# Refining a minibinder against a YokE-like PH domain protein

The target, a YokE-like PH domain-containing protein from Poribacteria bacterium: MVEFDLLPERIKEIILKMLSPGEGVRMCFMAKGSLSKDFIVITDKRVFIVDERRMGGWVYANVKGDIPIADITEIEMKRGVVDRLLGQSSLSLKLEGYEYLIDKAPSGEAKKAFELITSIMEAGGQDQHSRGQV

The starting minibinder, 71 residues long: DRAALAAILLGYALYYYYYYGDSEETFRANVRRIIRYANGEEEEEEEEVENAEVTVEGGLTTVRWRRRNHQ

Co-folded model of the target and the binder:
């Protein structure tokens, strides 16, 4: 697990600009991904997937995913033999007709993220319990 | 063959350490898992995730959670 304050400044800046008032960061981690590191930032409302891109000698943050947790319908955490031996898992976030893949994440971080996201989904989808019934 | 797969994966562990920047701690953990696998010392894999379905097919472990919309 990585502290948000220790993320690259480019990553921190874009995330802070995208946060809503009162939205808090709950967890950050890195995945190896396919070509470059992916930085995953989970808030109490969303999952951000961000990497760094190079263009003409410039380095900038690229938001690959801005995924409202309320829109997620299914989460899968997968680990084959190779993944297990290298301490890795993949995490799939599925929406209606859409899927975001977080590949080659440390298995411990993938499990924590899975549990955090599902706990947020269950709290938000449990009901209309903010009812002011008397 | 476990030994053949282990040799390949040790190469990946070295690649991650030297070129991808894995920490020494991560590298050592990977090597330990691979060597234990080569020796036939399988670690029991426990997935204790509440309200989730766990399936194992052909060496692939999948842990799945699906939103329930019951009336």
């Amino acid at each position: 697990m990585v502290e948000f304050d220790l993320l690259p400044e480019r990553i921190k800046e874009i995330i802070l600009k995208m946060l809503s008032p009162g939205e808090g960061v709950r967890m950050c981690f890195m995945a190896k991904g396919s070509l470059s590191k992916d930085f995953i930032v989970i808030t109490d409302k969303r999952v951000f997937i961000v990497d760094e891109r190079r263009m003409g000698g410039w380095v900038y943050a690229n938001v690959k995913g801005d995924i409202p947790i309320a829109d997620i319908t299914e989460i899968e955490m997968k680990r084959g033999v190779v993944d297990r031996l290298l301490g890795q898992s993949s995490l799939s976030l599925k929406l209606e007709g859409y899927e975001y893949l977080i590949d080659k994440a440390p298995s411990g971080e993938a499990k924590k993220a899975f549990e955090l996201i599902t706990s947020i989904m269950e709290a938000g989808g449990q009901d209309q319990h903010s009812r002011g019934q008397v | 063959d476990r030994a053949a797969l282990a040799a390949i994966l040790l190469g990946y562990a070295l690649y991650y350490y030297y070129y991808y920047g894995d920490s020494e701690e991560t590298f050592r953990a990977n090597v330990r898992r691979i060597i234990r696998y080569a020796n036939g010392e399988e670690e029991e894999e426990e997935e204790e995730v509440e309200n989730a379905e766990v399936t194992v097919e052909g060496g692939l472990t999948t842990v799945r959670w699906r939103r329930r919309n019951h009336q």

The site has three parts. An exposed strand edge, target T73 to R79, pairs with the binder's second strand. Beside it, a target helix presents F114, T118, M121 and E122. The binder's two helices cover a hydrophobic patch of target V81, V82, L85 and L86 and reach the target's K32 loop.

All structures and binding outcomes here are computed predictions, and none is measured in an assay. Each variant makes two changes to the baseline, the best design so far, and they carry forward only if predicted binding improves.

## The helices and the strand edge

The first variant combines A13I and E48Y. Binder A13, in the first helix, grazes target L86, while E48, in a loop, brushes target K111 and E115. The pair probably impairs binding. I13 still only grazes target L86, and Y48 only K111. Removing a negative charge near that lysine may matter, but such faint contacts explain little.

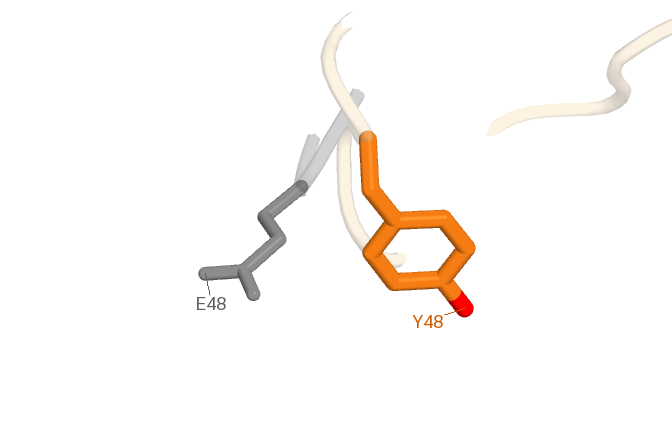
E48Y is shown with the old side chain gray and the new one orange; target residues, blue in the close-ups, are too distant to be drawn here. Only one of the repeated predictions is pictured each time, with dashes for its possible hydrogen bonds; only those that persist from model to model count as bonds in the text.

Next come Y16D and E57V. Binder Y16, in the first helix, rests against target K32, and E57, in the first strand, has no lasting target contact. Set against the baseline, this variant's predicted binding is inferior. D16 forms a salt bridge with target K32 and a hydrogen bond with Q88, while V57 stays unengaged. These polar links apparently cannot replace a broad aromatic ring.

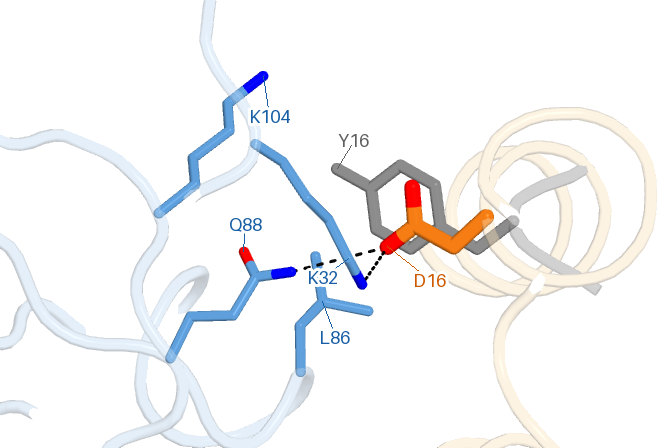
Y16D is shown with target K32, L86, Q88 and K104.

N30T alters a second-helix residue lying against target L86, and V63I a strand residue that pairs with the backbone of target M77 and touches M77 and F114. The prediction places this variant about level with the baseline. T30 and I63 keep those contacts, suggesting that both sites tolerate a similar side chain.

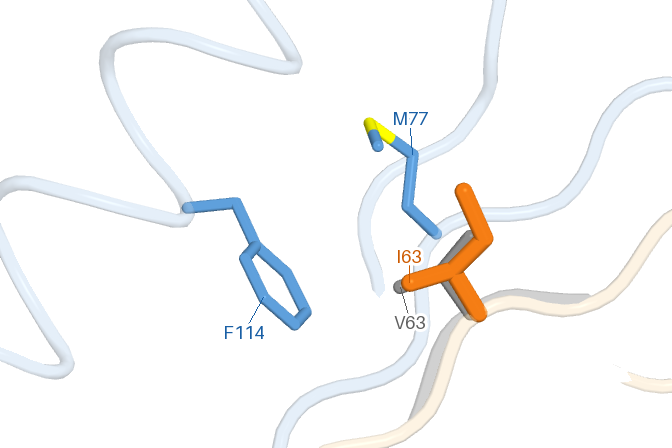
V63I is shown with target M77 and F114.

E47L and R67F change two loop residues. Binder E47 forms a salt bridge with target R79, while R67 hydrogen-bonds to the backbone of target I69, A70, I72 and T73. Should the binder carry both changes, its affinity is expected to hold roughly steady. The binder shifts, L47 scarcely reaches target R79, and F67 settles against target T118, M121 and E122. New packing and backbone pairing may offset the lost polar contacts.

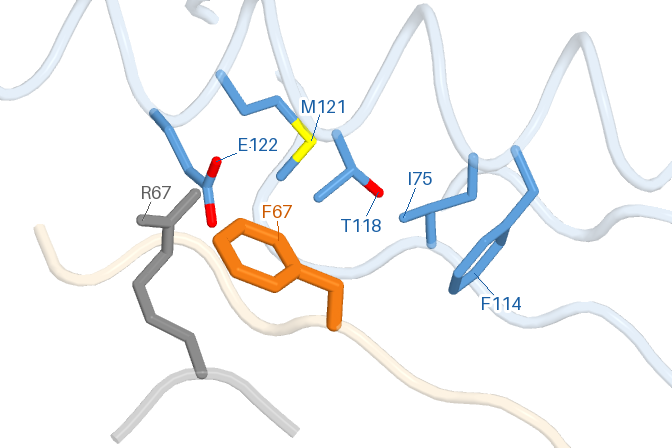
R67F is shown with target I75, F114, T118, M121 and E122, with the old binder laid onto the new pose.

Y20I and N30F involve both helices. Binder Y20 leans on target K32 and hydrogen-bonds to its backbone, and N30 touches target L86. Relative to the baseline, predicted binding deteriorates sharply. The binder cannot be placed reliably, so there are no new contacts to read. Both changes remove hydrogen-bonding side chains, and either could be responsible.

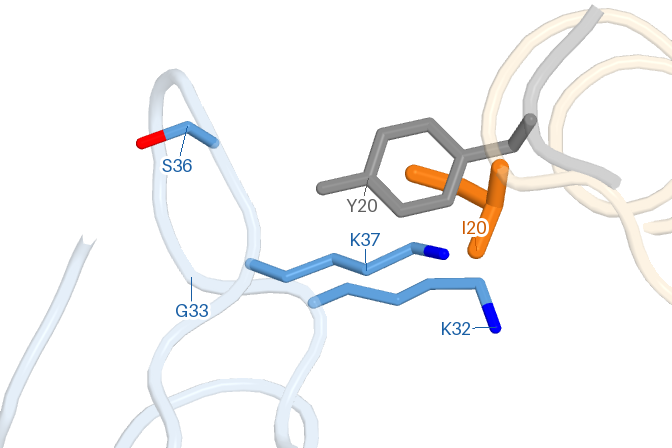
Y20I is laid onto the earlier design's pose, beside target K32, G33, S36 and K37.

I34L changes a second-helix residue that skims target L85 and L86, while E45D shortens a loop residue salt-bridged to target R79 and R84. Together they probably make little difference to binding. L34 now sits against target L85, and D45 keeps both bridges, so charge seems to matter more than length at position 45.

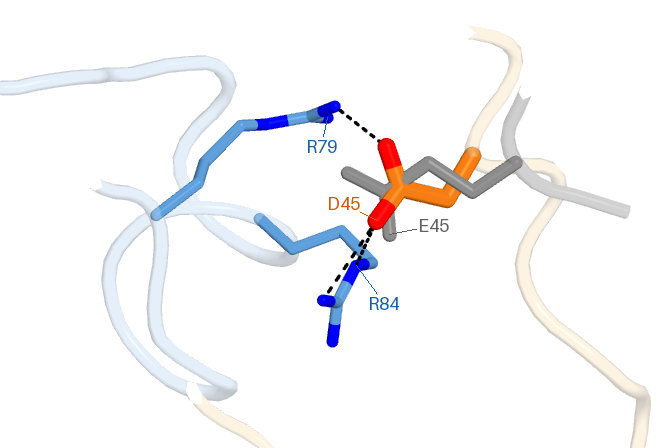
E45D is shown with target R79 and R84.

## The hydrophobic patch and the paired strand

R33I comes with W65M. Binder R33, in the second helix, touches target L85 and hydrogen-bonds to its backbone. W65, on the paired strand, covers target F114, T118 and M121 and hydrogen-bonds to E122. Compared with the baseline, modelled binding is far inferior. No dependable complex emerges. Plausibly, isoleucine cannot supply arginine's hydrogen bond, or methionine cannot match tryptophan's flat surface.

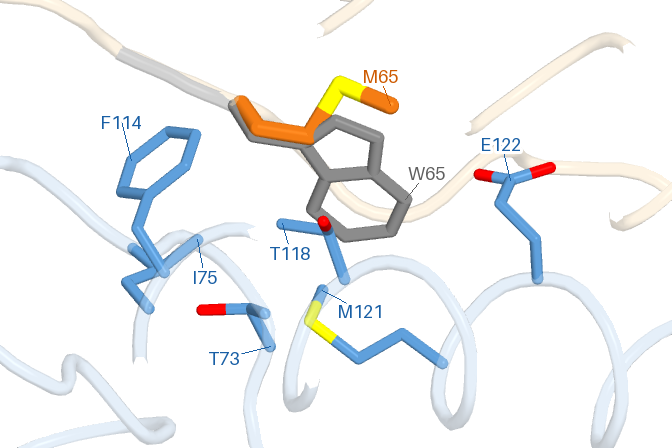
W65M is shown with target T73, I75, F114, T118, M121 and E122.

The next changes are N30Q and T61I. Binder N30 contacts target L86, and T61 pairs backbone to backbone with target R79. The prediction places this variant above the baseline, and it becomes the new baseline. I61 keeps the pairing, while Q30 adds a hydrogen bond to the backbone of target L86. Binder Y16 also gains a hydrogen bond to target Q88, and R33 one to the backbone of target R84. Glutamine's extra reach may help, as may isoleucine's strand-friendly, nonpolar side chain.

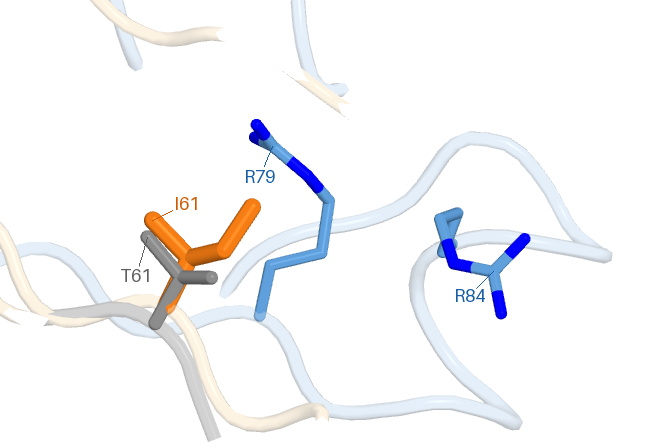
T61I is shown with target R79 and R84.

R33P and E48A follow. Binder R33 now bonds to the backbone of target R84 and L85, and the backbone of E48 bonds to target K111. With both changes, affinity is expected to fall steeply. The prediction yields no trustworthy arrangement. Proline is the likelier cause, since it removes arginine's hydrogen bonds and tends to break helices, although E48A is not tested alone.

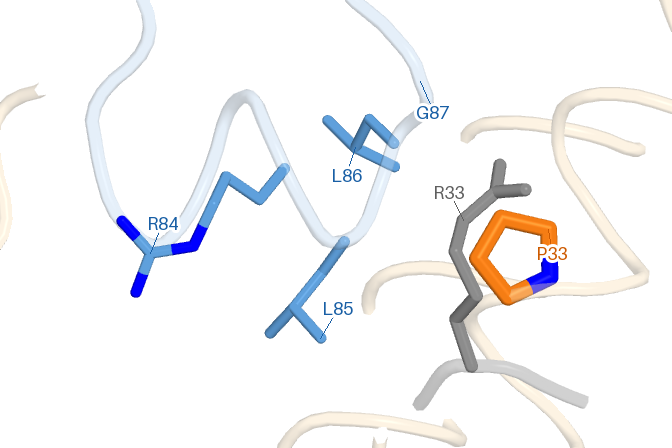
R33P is shown with target R84, L85, L86 and G87.

L5V and L60N alter two leucines. Binder L5, in the first helix, brushes target V82, and L60, on the paired strand, lightly meets target K78, R79 and G80. Against the baseline, computed binding deteriorates. V5 has no stable contact and N60 remains marginal, though binder Y12 gains contact with target L86. Lost hydrophobic surface may be the cost, but the contacts give no clear explanation.

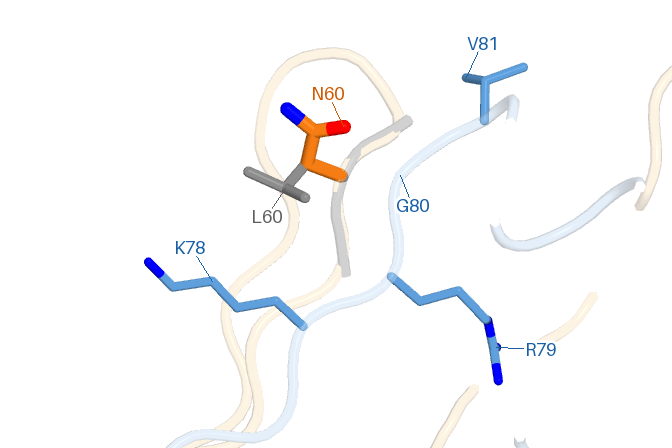
L60N is shown with target K78, R79, G80 and V81.

Q30N is combined with W65Y. Binder Q30 bonds to the backbone of target L86, and W65 lies across target I75, F114, T118 and M121. The pair probably leaves binding about the same. Y65 preserves that packing and hydrogen-bonds to target E122, whereas N30 loses the bond to target L86 and Y16 loses its bond to target Q88. A gain and a loss may be cancelling.

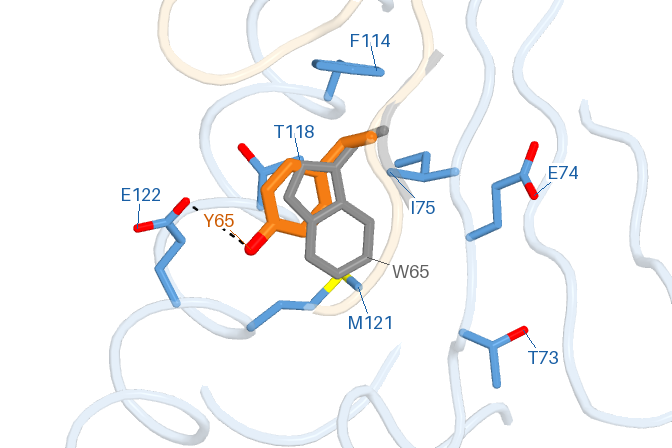
W65Y is shown with target residues including I75, F114, T118, M121 and E122.

E45Y and I61W both sit near target R79. Binder E45 forms salt bridges with it and with target R84, while I61 pairs with its backbone. Set beside the baseline, this variant's predicted binding is much poorer. Its placement is too uncertain to give contacts. Losing the acid beside two arginines could be costly, and tryptophan may crowd the same spot.

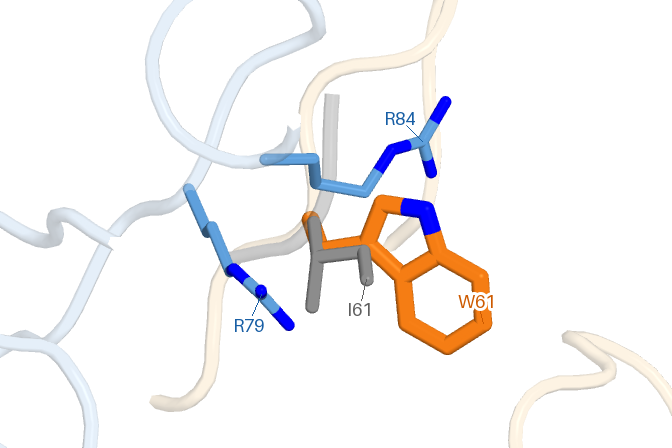
I61W is shown with target R79 and R84.

## The target's K32 loop and F114 helix

L9A and Y20R both lie in the first helix. In the baseline, L9 rests on target L85 and L86, and Y20 on target K32 and K37. The prediction ranks this variant above the baseline, so both changes carry forward. R20 hydrogen-bonds to the backbone of target K32 and touches K32 and S36. A9 retains target L85, while binder L5, I8 and Y12 gain contacts with target V81, V82 and L86, respectively. The smaller alanine may let the helix settle closer, and arginine may suit the loop's exposed backbone.

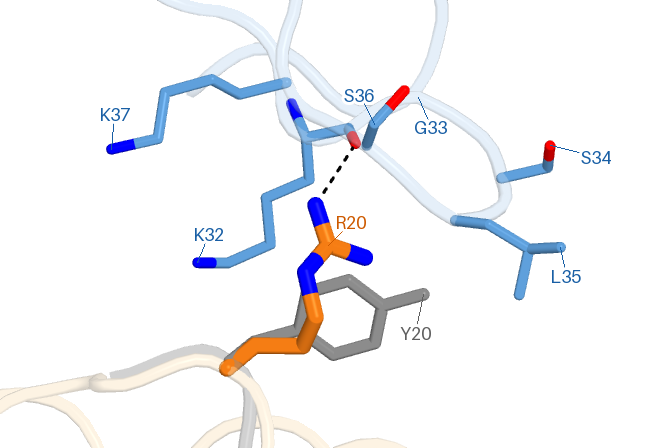
Y20R is shown with target K32 through K37, with the old binder laid onto the new pose.

D22N and A52Y change binder loops. D22 forms a salt bridge with target K32, and A52 touches target F114. Should the binder carry both, its affinity is predicted to fall. N22 makes only a hydrogen bond to target K32, while Y52 reaches target T118 as well as F114. The extra packing may not repay the lost charge pair, or the larger ring may fit awkwardly.

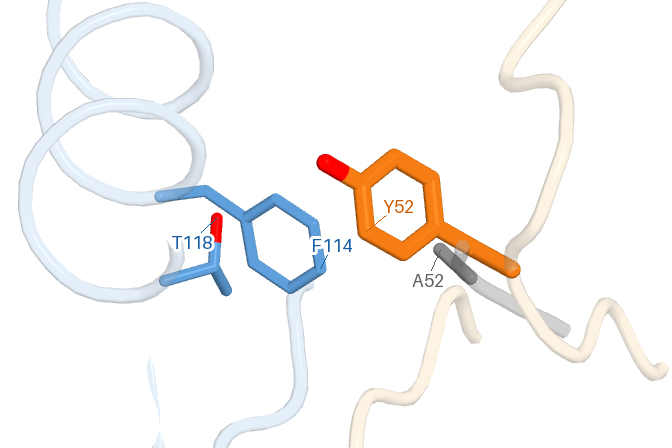
A52Y is shown with target F114 and T118.

R20L is paired with Y37L. Binder R20 engages target K32 and S36, and Y37, in the second helix, spans target V81 and L85. Relative to the baseline, modelled binding weakens. L20 still touches target K32 and bonds through its own backbone to target K37, while L37 keeps only target L85. Binder Y15 picks up target L35, but this apparently cannot make up for arginine's hydrogen bond or tyrosine's reach.

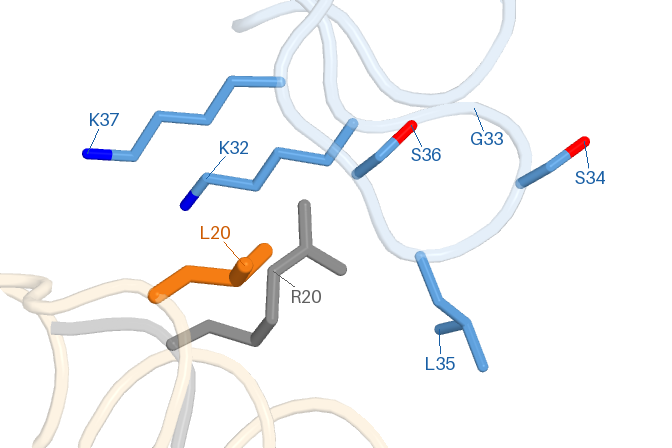
R20L is shown with target K32 through K37.

Y16M comes with Q71L. Binder Y16 lies against target K32 and Q88 and hydrogen-bonds to the latter, while the terminal Q71 has no persistent partner. These changes probably impair binding. M16 keeps only target K32, and L71 remains free. As with Y16D, the loss of the aromatic ring is a plausible cause.

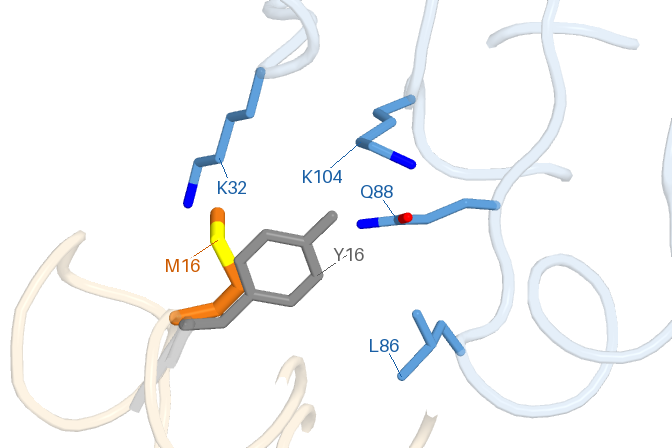
Y16M is shown with target K32, L86, Q88 and K104.

R20S and R64N replace two arginines. Binder R20 holds the target's K32 loop, and R64, on the paired strand, forms salt bridges with target E74 and E76. Compared with the baseline, predicted binding is inferior. S20 hardly reaches the loop, and N64 touches target E76 without either bridge. The binder shifts, taking V49 and A52 off target F114 and unpairing I61 from target R79. Either long, charged side chain may help hold it in position.

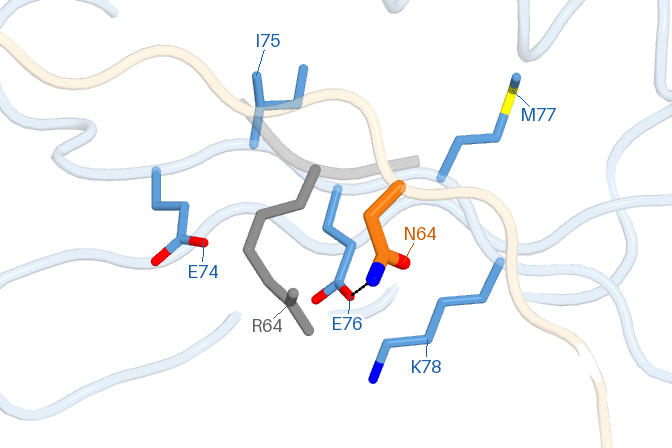
R64N is shown with target E74 through K78.

E42D is combined with W65Y. Binder E42, in a loop, has no consistent target contact, and W65 covers target I75, F114, T118 and M121. The prediction places this variant above the baseline, and both changes are kept. D42 forms a salt bridge with target R84, while Y65 retains the packing and hydrogen-bonds to target E122. Either could contribute. The earlier tie for W65Y fits a benefit masked by Q30N, but also fits a neutral tyrosine with D42 supplying this gain.

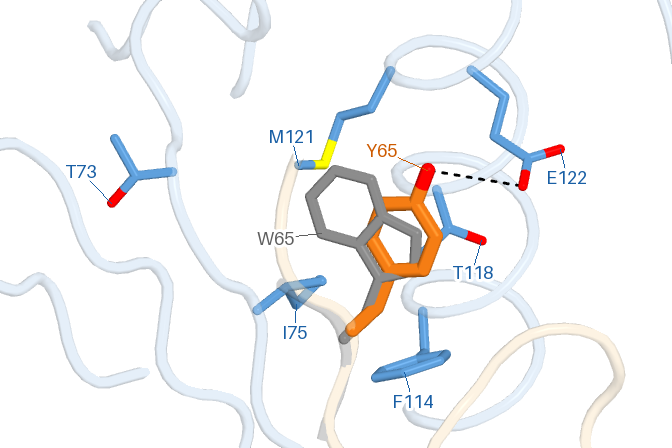
W65Y is shown with target T73, I75, F114, T118, M121 and E122.

## The whole interface

The best design carries L9A, Y20R, N30Q, E42D, T61I and W65Y, and its predicted binding is far better than that of the starting design.

Its sequence: DRAALAAIALGYALYYYYYRGDSEETFRAQVRRIIRYANGEDEEEEEEVENAEVTVEGGLITVRYRRRNHQ

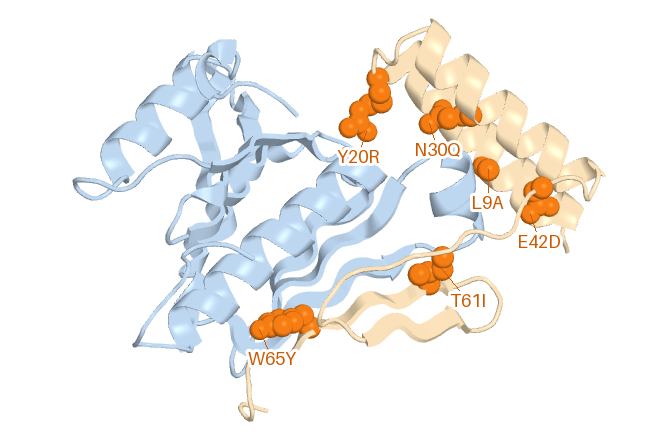
The final complex is shown with the target pale blue, the binder pale orange and the side chains that differ from the start as orange spheres.

Because the changes come in pairs, preferences at single positions are inferences. The predictions favor a binder strand whose positions 61, 63 and 65 pair with target R79, M77 and I75. They favor beta-branched side chains at 61 and 63, and at 65 an aromatic hydrogen-bond donor facing the target's F114 helix.

Over the target's hydrophobic patch, the favored binder has a small residue at 9, tyrosine at 37, and glutamine at 30 and arginine at 33 to reach the target backbone. Near the target's K32 loop, it has tyrosine at 16 and arginine at 20. Complementary charges complete the interface: binder D22 meets target K32, acids at 42 and 45 meet the target's R79 and R84 pair, and binder R64 meets target E74 and E76.

The predictions disfavor variants that neutralize binder positions 22, 45 or 64, remove the rings at 16, 37 or 65, or put shorter, uncharged residues at 20 or 33. Proline in the second helix and bulky aromatics at 30 or 61 also appear in the variants with the largest predicted losses.